Student: Which surface of the sulfur carrier protein ThiS, from Bacillales, does this 85-residue minibinder cover?

The target sequence is MNIKVNEETMDVPADLKTIEDFRVHFNLAEKKAMIEHNEVALKPEEYEQTALAEGDQILVMRFVGGG

The starting binder is SRREELRRELRMAAIFYIWFRRRFGEGESAREIDELFFLFLINIMEAFGASVEEAREIAEKGFNEENRRVILNFLEKYEKWLASQ

In silico complex, binder last:
């Protein structure tokens, strides 16, 4: 499945069904990261209910550092 | 370069803030959004070792008016926060 993450196209497993699945896959399940899905800002309670689909655009804001 | 990376991080933070405030800008969530994005700014400034003057110059020269206003407002808060440390 092809999606766009922070303006880069990525091929991710097709069994990622939701934004929560996306967050777990990329190790973003920490409560500090912010997600925008197709230009919609998401609250944490929306992650499990928001479907991930082919061609979706996701913006991720996370703390920089650690390395 | 480090300066280009700092510019990208500051610009992305402004964009995220604008979209979050557009959706959640009225009501109790607005304060939480402002607090979180202030923490993002602190993190960016510390990660890049940036001065307030450097970040201000980046926003003034390279950002559209909306992004510039966001960054300048948060930098003013950051400057006061630094003075209180």
């Amino acid at each position: 499945m092809n999606i766009k993450v922070n303006e880069e196209t990525m091929d991710v497993p097709a069994d990622l069904k939701t934004i929560e699945d996306f967050r777990v896959h990329f190790n973003l399940a920490e409560k500090k990261a912010m997600i925008e899905h197709n230009e919609v800002a998401l609250k944490p309670e929306e992650y499990e209910q928001t479907a991930l689909a082919e061609g979706d655009q996701i913006l991720v804001m996370r703390f920089v550092g650690g390395g | 370069s480090r300066r280009e990376e700092l510019r990208r991080e500051l610009r992305m933070a402004a964009i995220f803030y604008i979209w979050f405030r557009r959706r959640f800008g009225e009501g109790e969530s607005a304060r939480e959004i402002d607090e979180l994005f202030f923490l993002f700014l602190i993190n960016i400034m510390e990660a890049f070792g940036a001065s307030v003057e450097e970040a201000r110059e980046i926003a003034e020269k390279g950002f559209n008016e909306e992004n510039r206003r966001v960054i300048l407002n948060f930098l003013e808060k950051y400057e006061k926060w630094l003075a209180s440390q």

Tutor: Two binder helices lie across the target's strand residues M34, L59 and M61 and reach the surrounding loops. All structures and binding effects here are computed, and confirming them would take experiments.

Student: The first round is F16V, in helix 1. Does it enhance predicted affinity over the start?

Tutor: Binder F16 touches target M34, I35, E36, L59, V60 and M61. Yes, predicted affinity is greatly enhanced, and this becomes the baseline. Valine keeps M34, L59 and M61, while binder F20 trades target E36 for I35 and L42. The smaller side chain probably lets its neighbor settle closer.

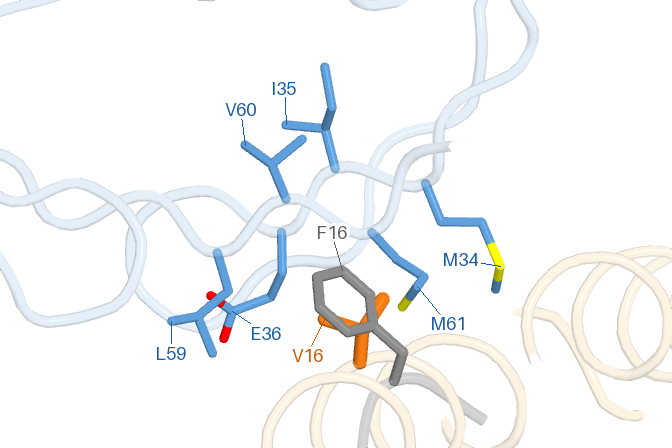
F16V is shown with the old side chain gray, the new one orange, and target residues including M34, L59 and M61 blue. In every panel, a dashed line is a polar contact in that particular model; the text goes by what most predictions agree on, which may be fewer bonds.

Student: Do F20M, R23L and F40Y together disrupt association?

Tutor: In helix 1, F20 contacts target M34, I35, A41 and L42, while R23 touches V40, hydrogen-bonds to the A41 backbone and pairs with E46. In helix 2, F40 covers target A33, M34 and M61 through F63. Yes, modelled association is severely disrupted. No reliable pose emerges, and no single substitution can be blamed.

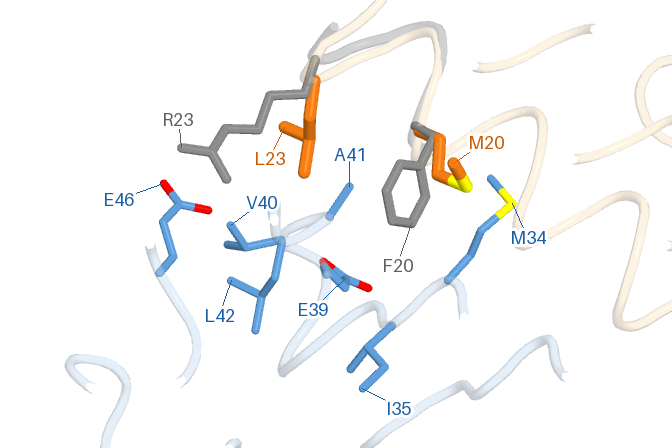
R23L and F20M are overlaid on the baseline pose near target M34, A41 and E46.

Student: Tell me if R11Y with V16W and F20V compromises binding.

Tutor: Binder R11 forms a salt bridge with target E7, while V16 and F20 share the patch around target M34. Yes, predicted binding is badly compromised, with no dependable placement. Tryptophan may crowd the strands, but the effects cannot be separated.

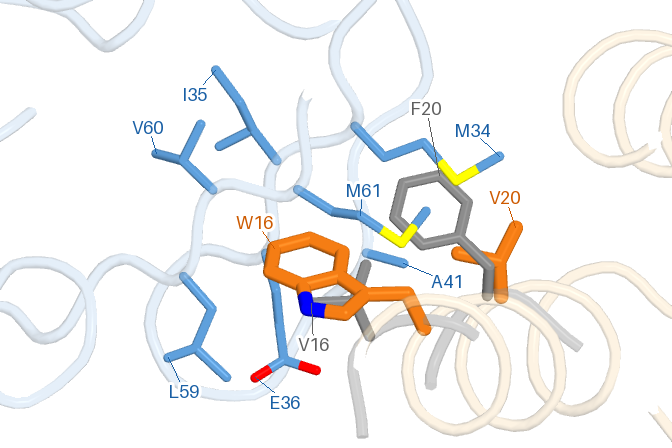
V16W and F20V appear beside target M34, A41 and M61.

Student: Does combining R8Q, F20V and R23N enhance affinity?

Tutor: Binder R8, in helix 1, has no steady partner; F20 and R23 both meet target A41. No, predicted affinity is sharply diminished, and the arrangement is uncertain. Losing both the ring and the salt bridge may loosen the hold on that loop.

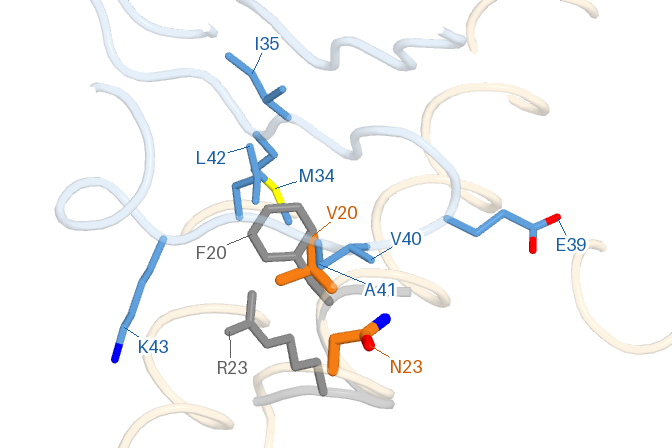
F20V and R23N are overlaid on the baseline pose near target M34, V40 and A41.

Student: Does E9Y disrupt association?

Tutor: Binder E9, in helix 1, forms a salt bridge with target R62. Yes, association is predicted to suffer greatly, with no trustworthy pose. Tyrosine presumably cannot replace the negative charge.

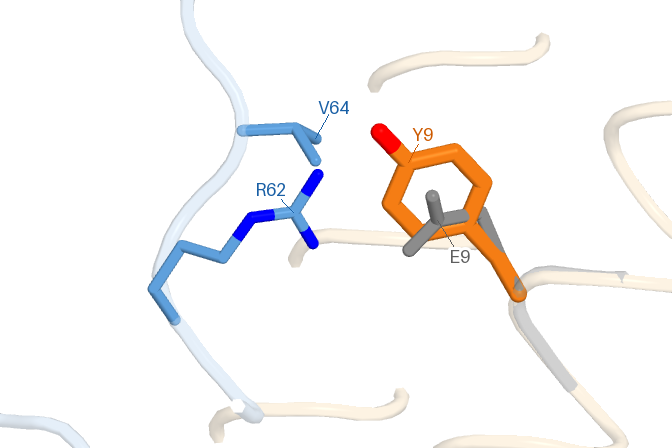
E9Y is overlaid on the baseline pose near target R62 and V64.

Student: Tell me if M12I compromises binding.

Tutor: Binder M12, in helix 1, rests against target N6, E7 and L59. The substitution greatly strengthens predicted binding and joins the baseline. Isoleucine keeps only N6, but binder R8 gains a salt bridge to target E8, and binder F37 replaces I44 against target M61. A compact, branched side chain may seat the helix better.

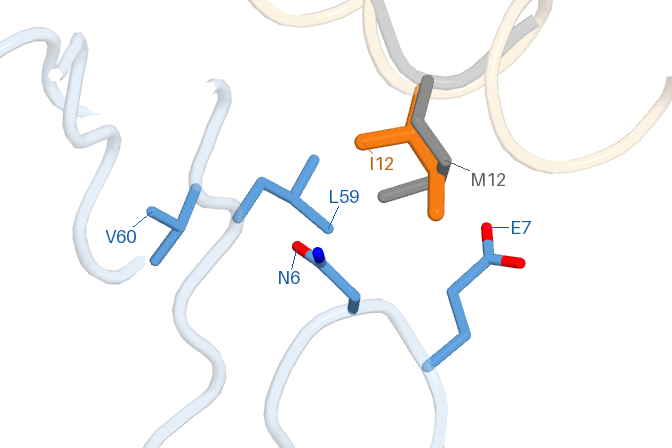
M12I appears beside target N6, E7 and L59.

Student: Does W19R enhance affinity over this baseline?

Tutor: Binder W19, in helix 1, lies against target E36 and E39. No, predicted affinity is comparable, so W19 stays. Arginine forms salt bridges with both glutamates, perhaps just offsetting the lost ring and the cost of shedding water.

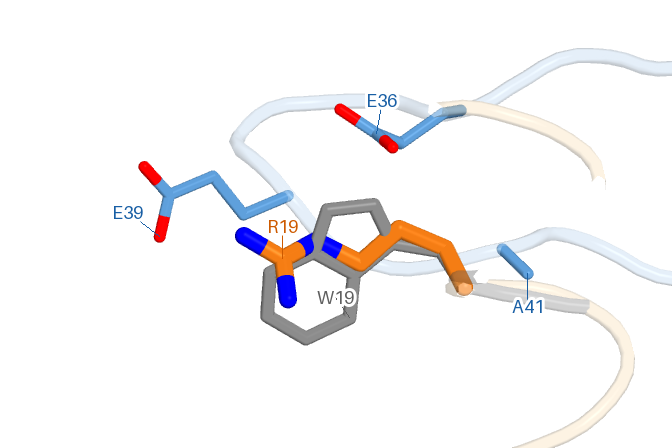
W19R appears beside target E36, E39 and A41.

Student: Does I33S disrupt association?

Tutor: Binder I33, in helix 2, only grazes target M34. Yes, modelled association is heavily disrupted, leaving no reliable pose. That faint contact doesn't explain it; isoleucine may support the binder's own fold.

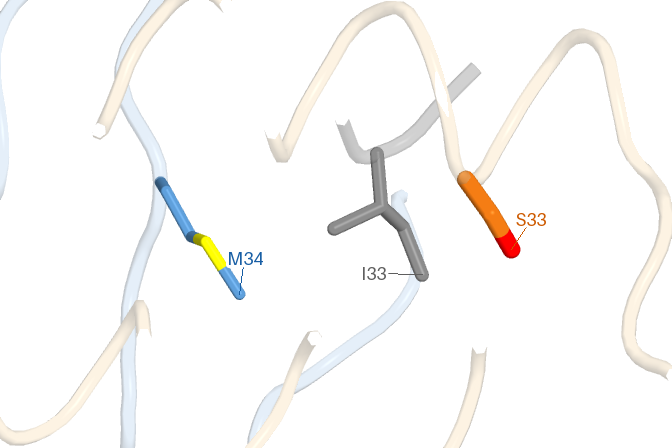
I33S appears beside target M34.

Student: Tell me if F24L compromises binding.

Tutor: Binder F24, in helix 1, covers target A41, L42 and K43. Yes, predicted binding is severely compromised, and the placement is unresolved. Leucine is also hydrophobic, but probably lacks the reach to span this loop.

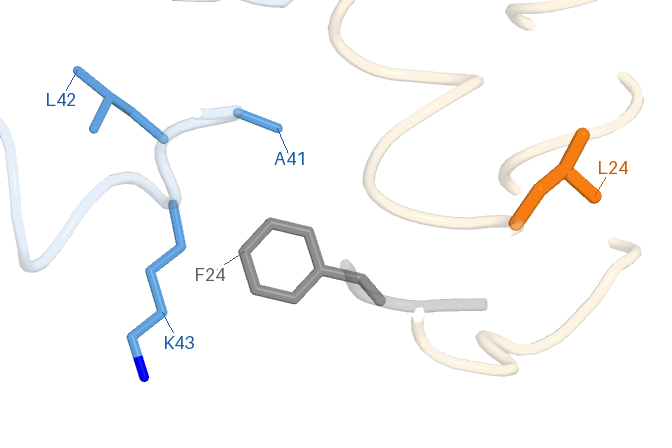
F24L is overlaid on the baseline pose near target A41, L42 and K43.

Student: Does I12Q enhance affinity?

Tutor: Binder I12 touches target N6. No, computed affinity is greatly diminished. Glutamine keeps that contact and hydrogen-bonds to the N6 backbone, but binder R8 loses target E8. The new bond apparently cannot repay the cost of a polar group here.

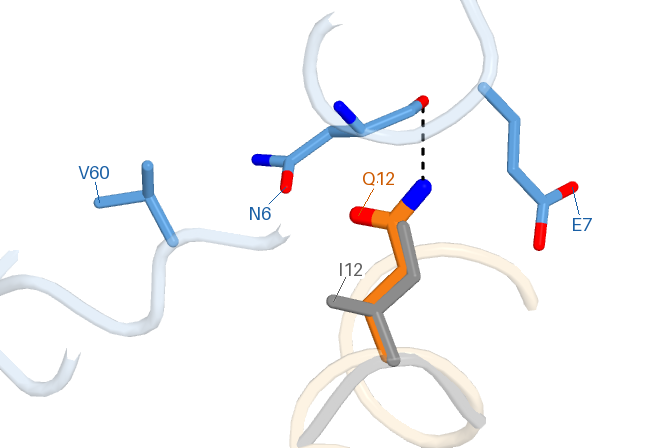
I12Q appears beside target N6, E7 and V60.

Student: Does R23V disrupt association?

Tutor: Binder R23 bonds to the target's A41 backbone and pairs with E46. Yes, predicted association is strongly disrupted, with no convincing pose. The likely reason is that valine can make neither polar interaction.

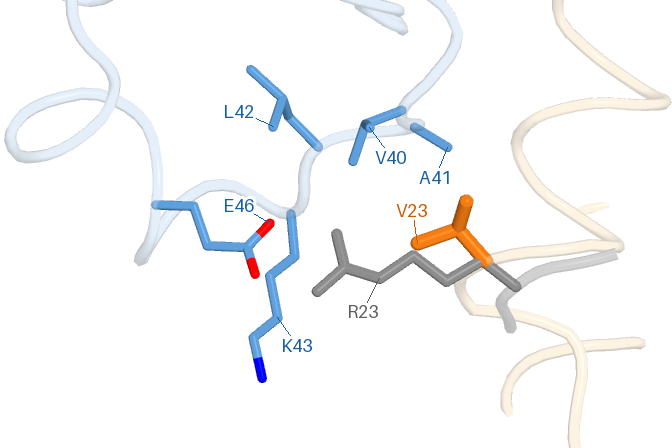
R23V is overlaid on the baseline pose near target A41 and E46.

Student: Tell me if E9R compromises binding.

Tutor: Binder E9 still pairs with target R62. Yes, modelled binding is badly compromised, and no clear arrangement emerges. Like charges may repel, though tyrosine's similar result suggests that losing the acid is enough.

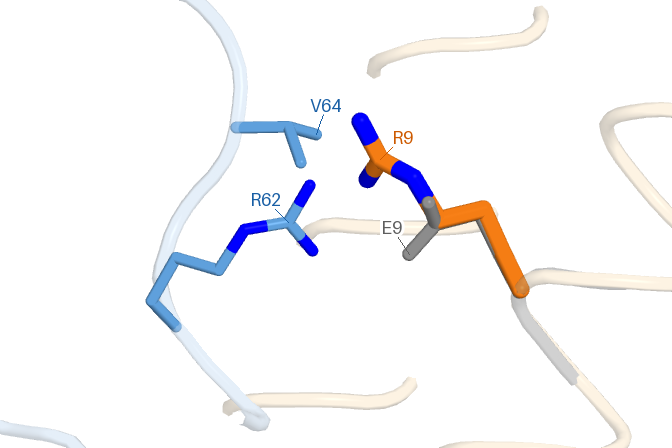
E9R is overlaid on the baseline pose near target R62 and V64.

Student: Does F20Q enhance affinity?

Tutor: Binder F20 sits against target M34, I35, A41 and L42. No, predicted affinity is diminished. Glutamine keeps M34 and A41 and hydrogen-bonds to the L42 backbone, but probably fills this nonpolar patch less well.

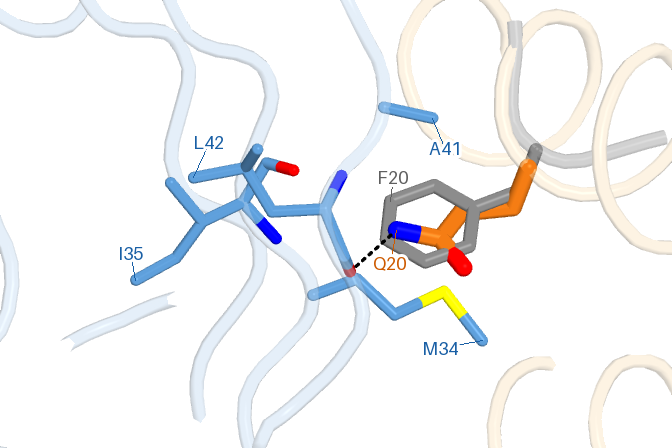
F20Q appears beside target M34, I35, A41 and L42.

Student: Does F20N disrupt association?

Tutor: It replaces the same ring between the target's strand and loop. Yes, association is predicted to weaken. Asparagine reaches only target M34, which binder F40 loses. Again, hydrophobic bulk seems to matter.

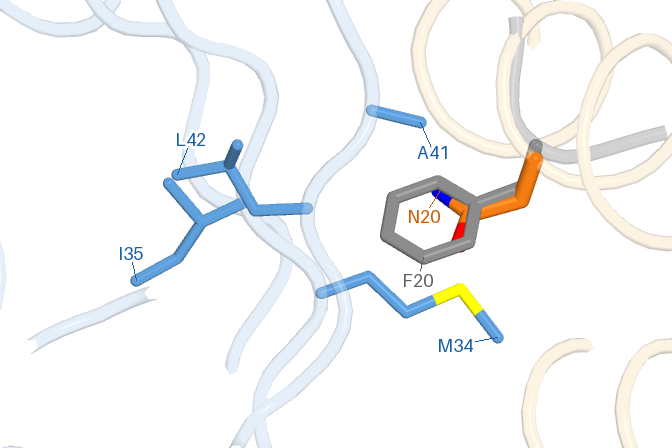
F20N appears beside target M34, I35, A41 and L42.

Student: Tell me if W19R with F37I and L39M compromises binding.

Tutor: Binder W19 meets target E36 and E39; in helix 2, F37 touches target M61 and L39 touches target F63. The combination strengthens predicted binding, so all three enter the baseline. R19 keeps both glutamates, forming a salt bridge with E36. I37 meets target M34, and M39 adds target K32 to F63. Since W19R alone changes little, the helix 2 substitutions may contribute, but neither is isolated.

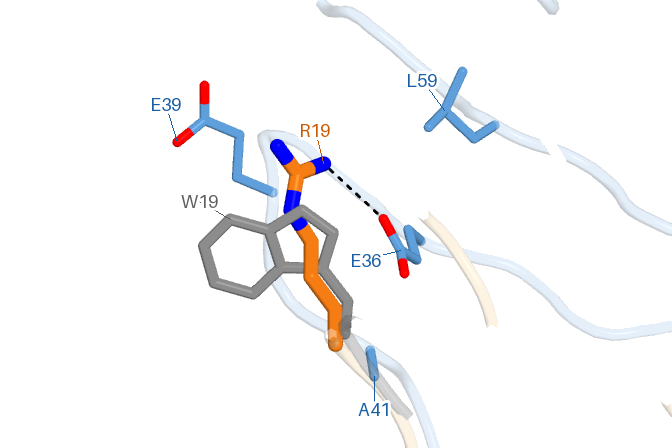
W19R appears beside target E36, E39, A41 and L59.

Student: Does I12R enhance affinity?

Tutor: Binder I12 now contacts target N6, L59 and M61. No, expected affinity is sharply diminished. Arginine keeps those contacts, but binder R8 and E9 lose their salt bridges to target E8 and R62. A long, charged side chain may unsettle its neighbors.

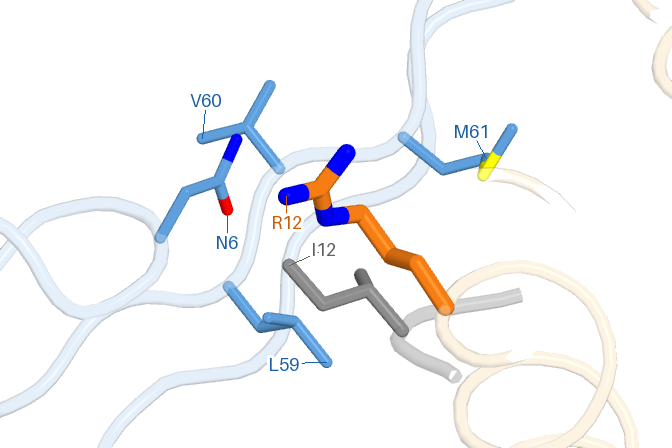
I12R appears beside target N6, L59 and M61.

Student: Does F24L disrupt association on this baseline?

Tutor: Binder F24 still spans target A41, L42 and K43. Yes, modelled association is greatly disrupted. Leucine retains only K43, and binder M39 and F40 lose target K32. This supports the idea that the loop needs a broad ring.

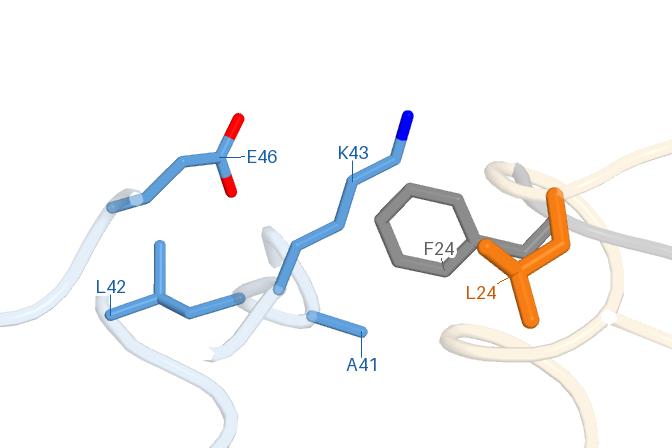
F24L appears beside target A41, L42 and K43.

Student: Which design comes out best overall?

Tutor: The one carrying M12I, F16V, W19R, F37I and L39M. It is predicted to bind far better than the start, with a confidently modelled interface.

Its sequence is SRREELRRELRIAAIVYIRFRRRFGEGESAREIDELIFMFLINIMEAFGASVEEAREIAEKGFNEENRRVILNFLEKYEKWLASQ

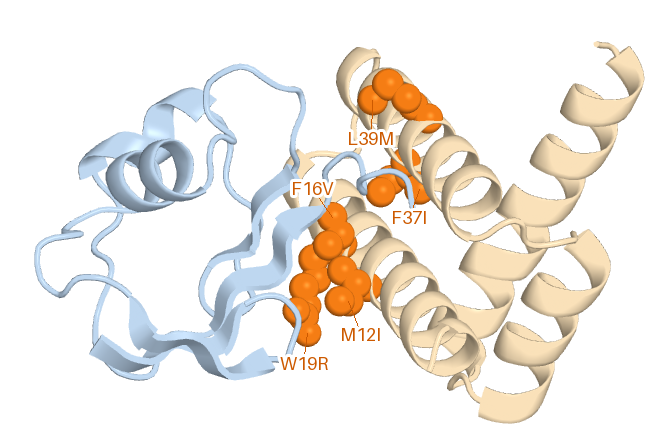
The whole complex shows the target in pale blue and the binder in pale orange, with side chains changed from the start as orange spheres.

Student: What does this target want from a binder?

Tutor: The predictions favor compact, branched hydrophobic residues at binder positions 12 and 16, over target L59 and M61, and phenylalanines at 20 and 24, extending from target M34 to the A41 loop. Binder F40 covers target M34 and M61 through F63, though it is never changed alone. Around this center, they favor complementary charges: binder E9 facing target R62, and binder R23 facing target E46. Binder position 19 accepts tryptophan or arginine.

They argue against a large ring at 16, glutamine or arginine at 12, polar amides at 20, leucine at 24, serine at 33, and removing the charges at 9 or 23. At 12 and 20, they prefer a well-fitted hydrophobic side chain to an extra hydrogen bond.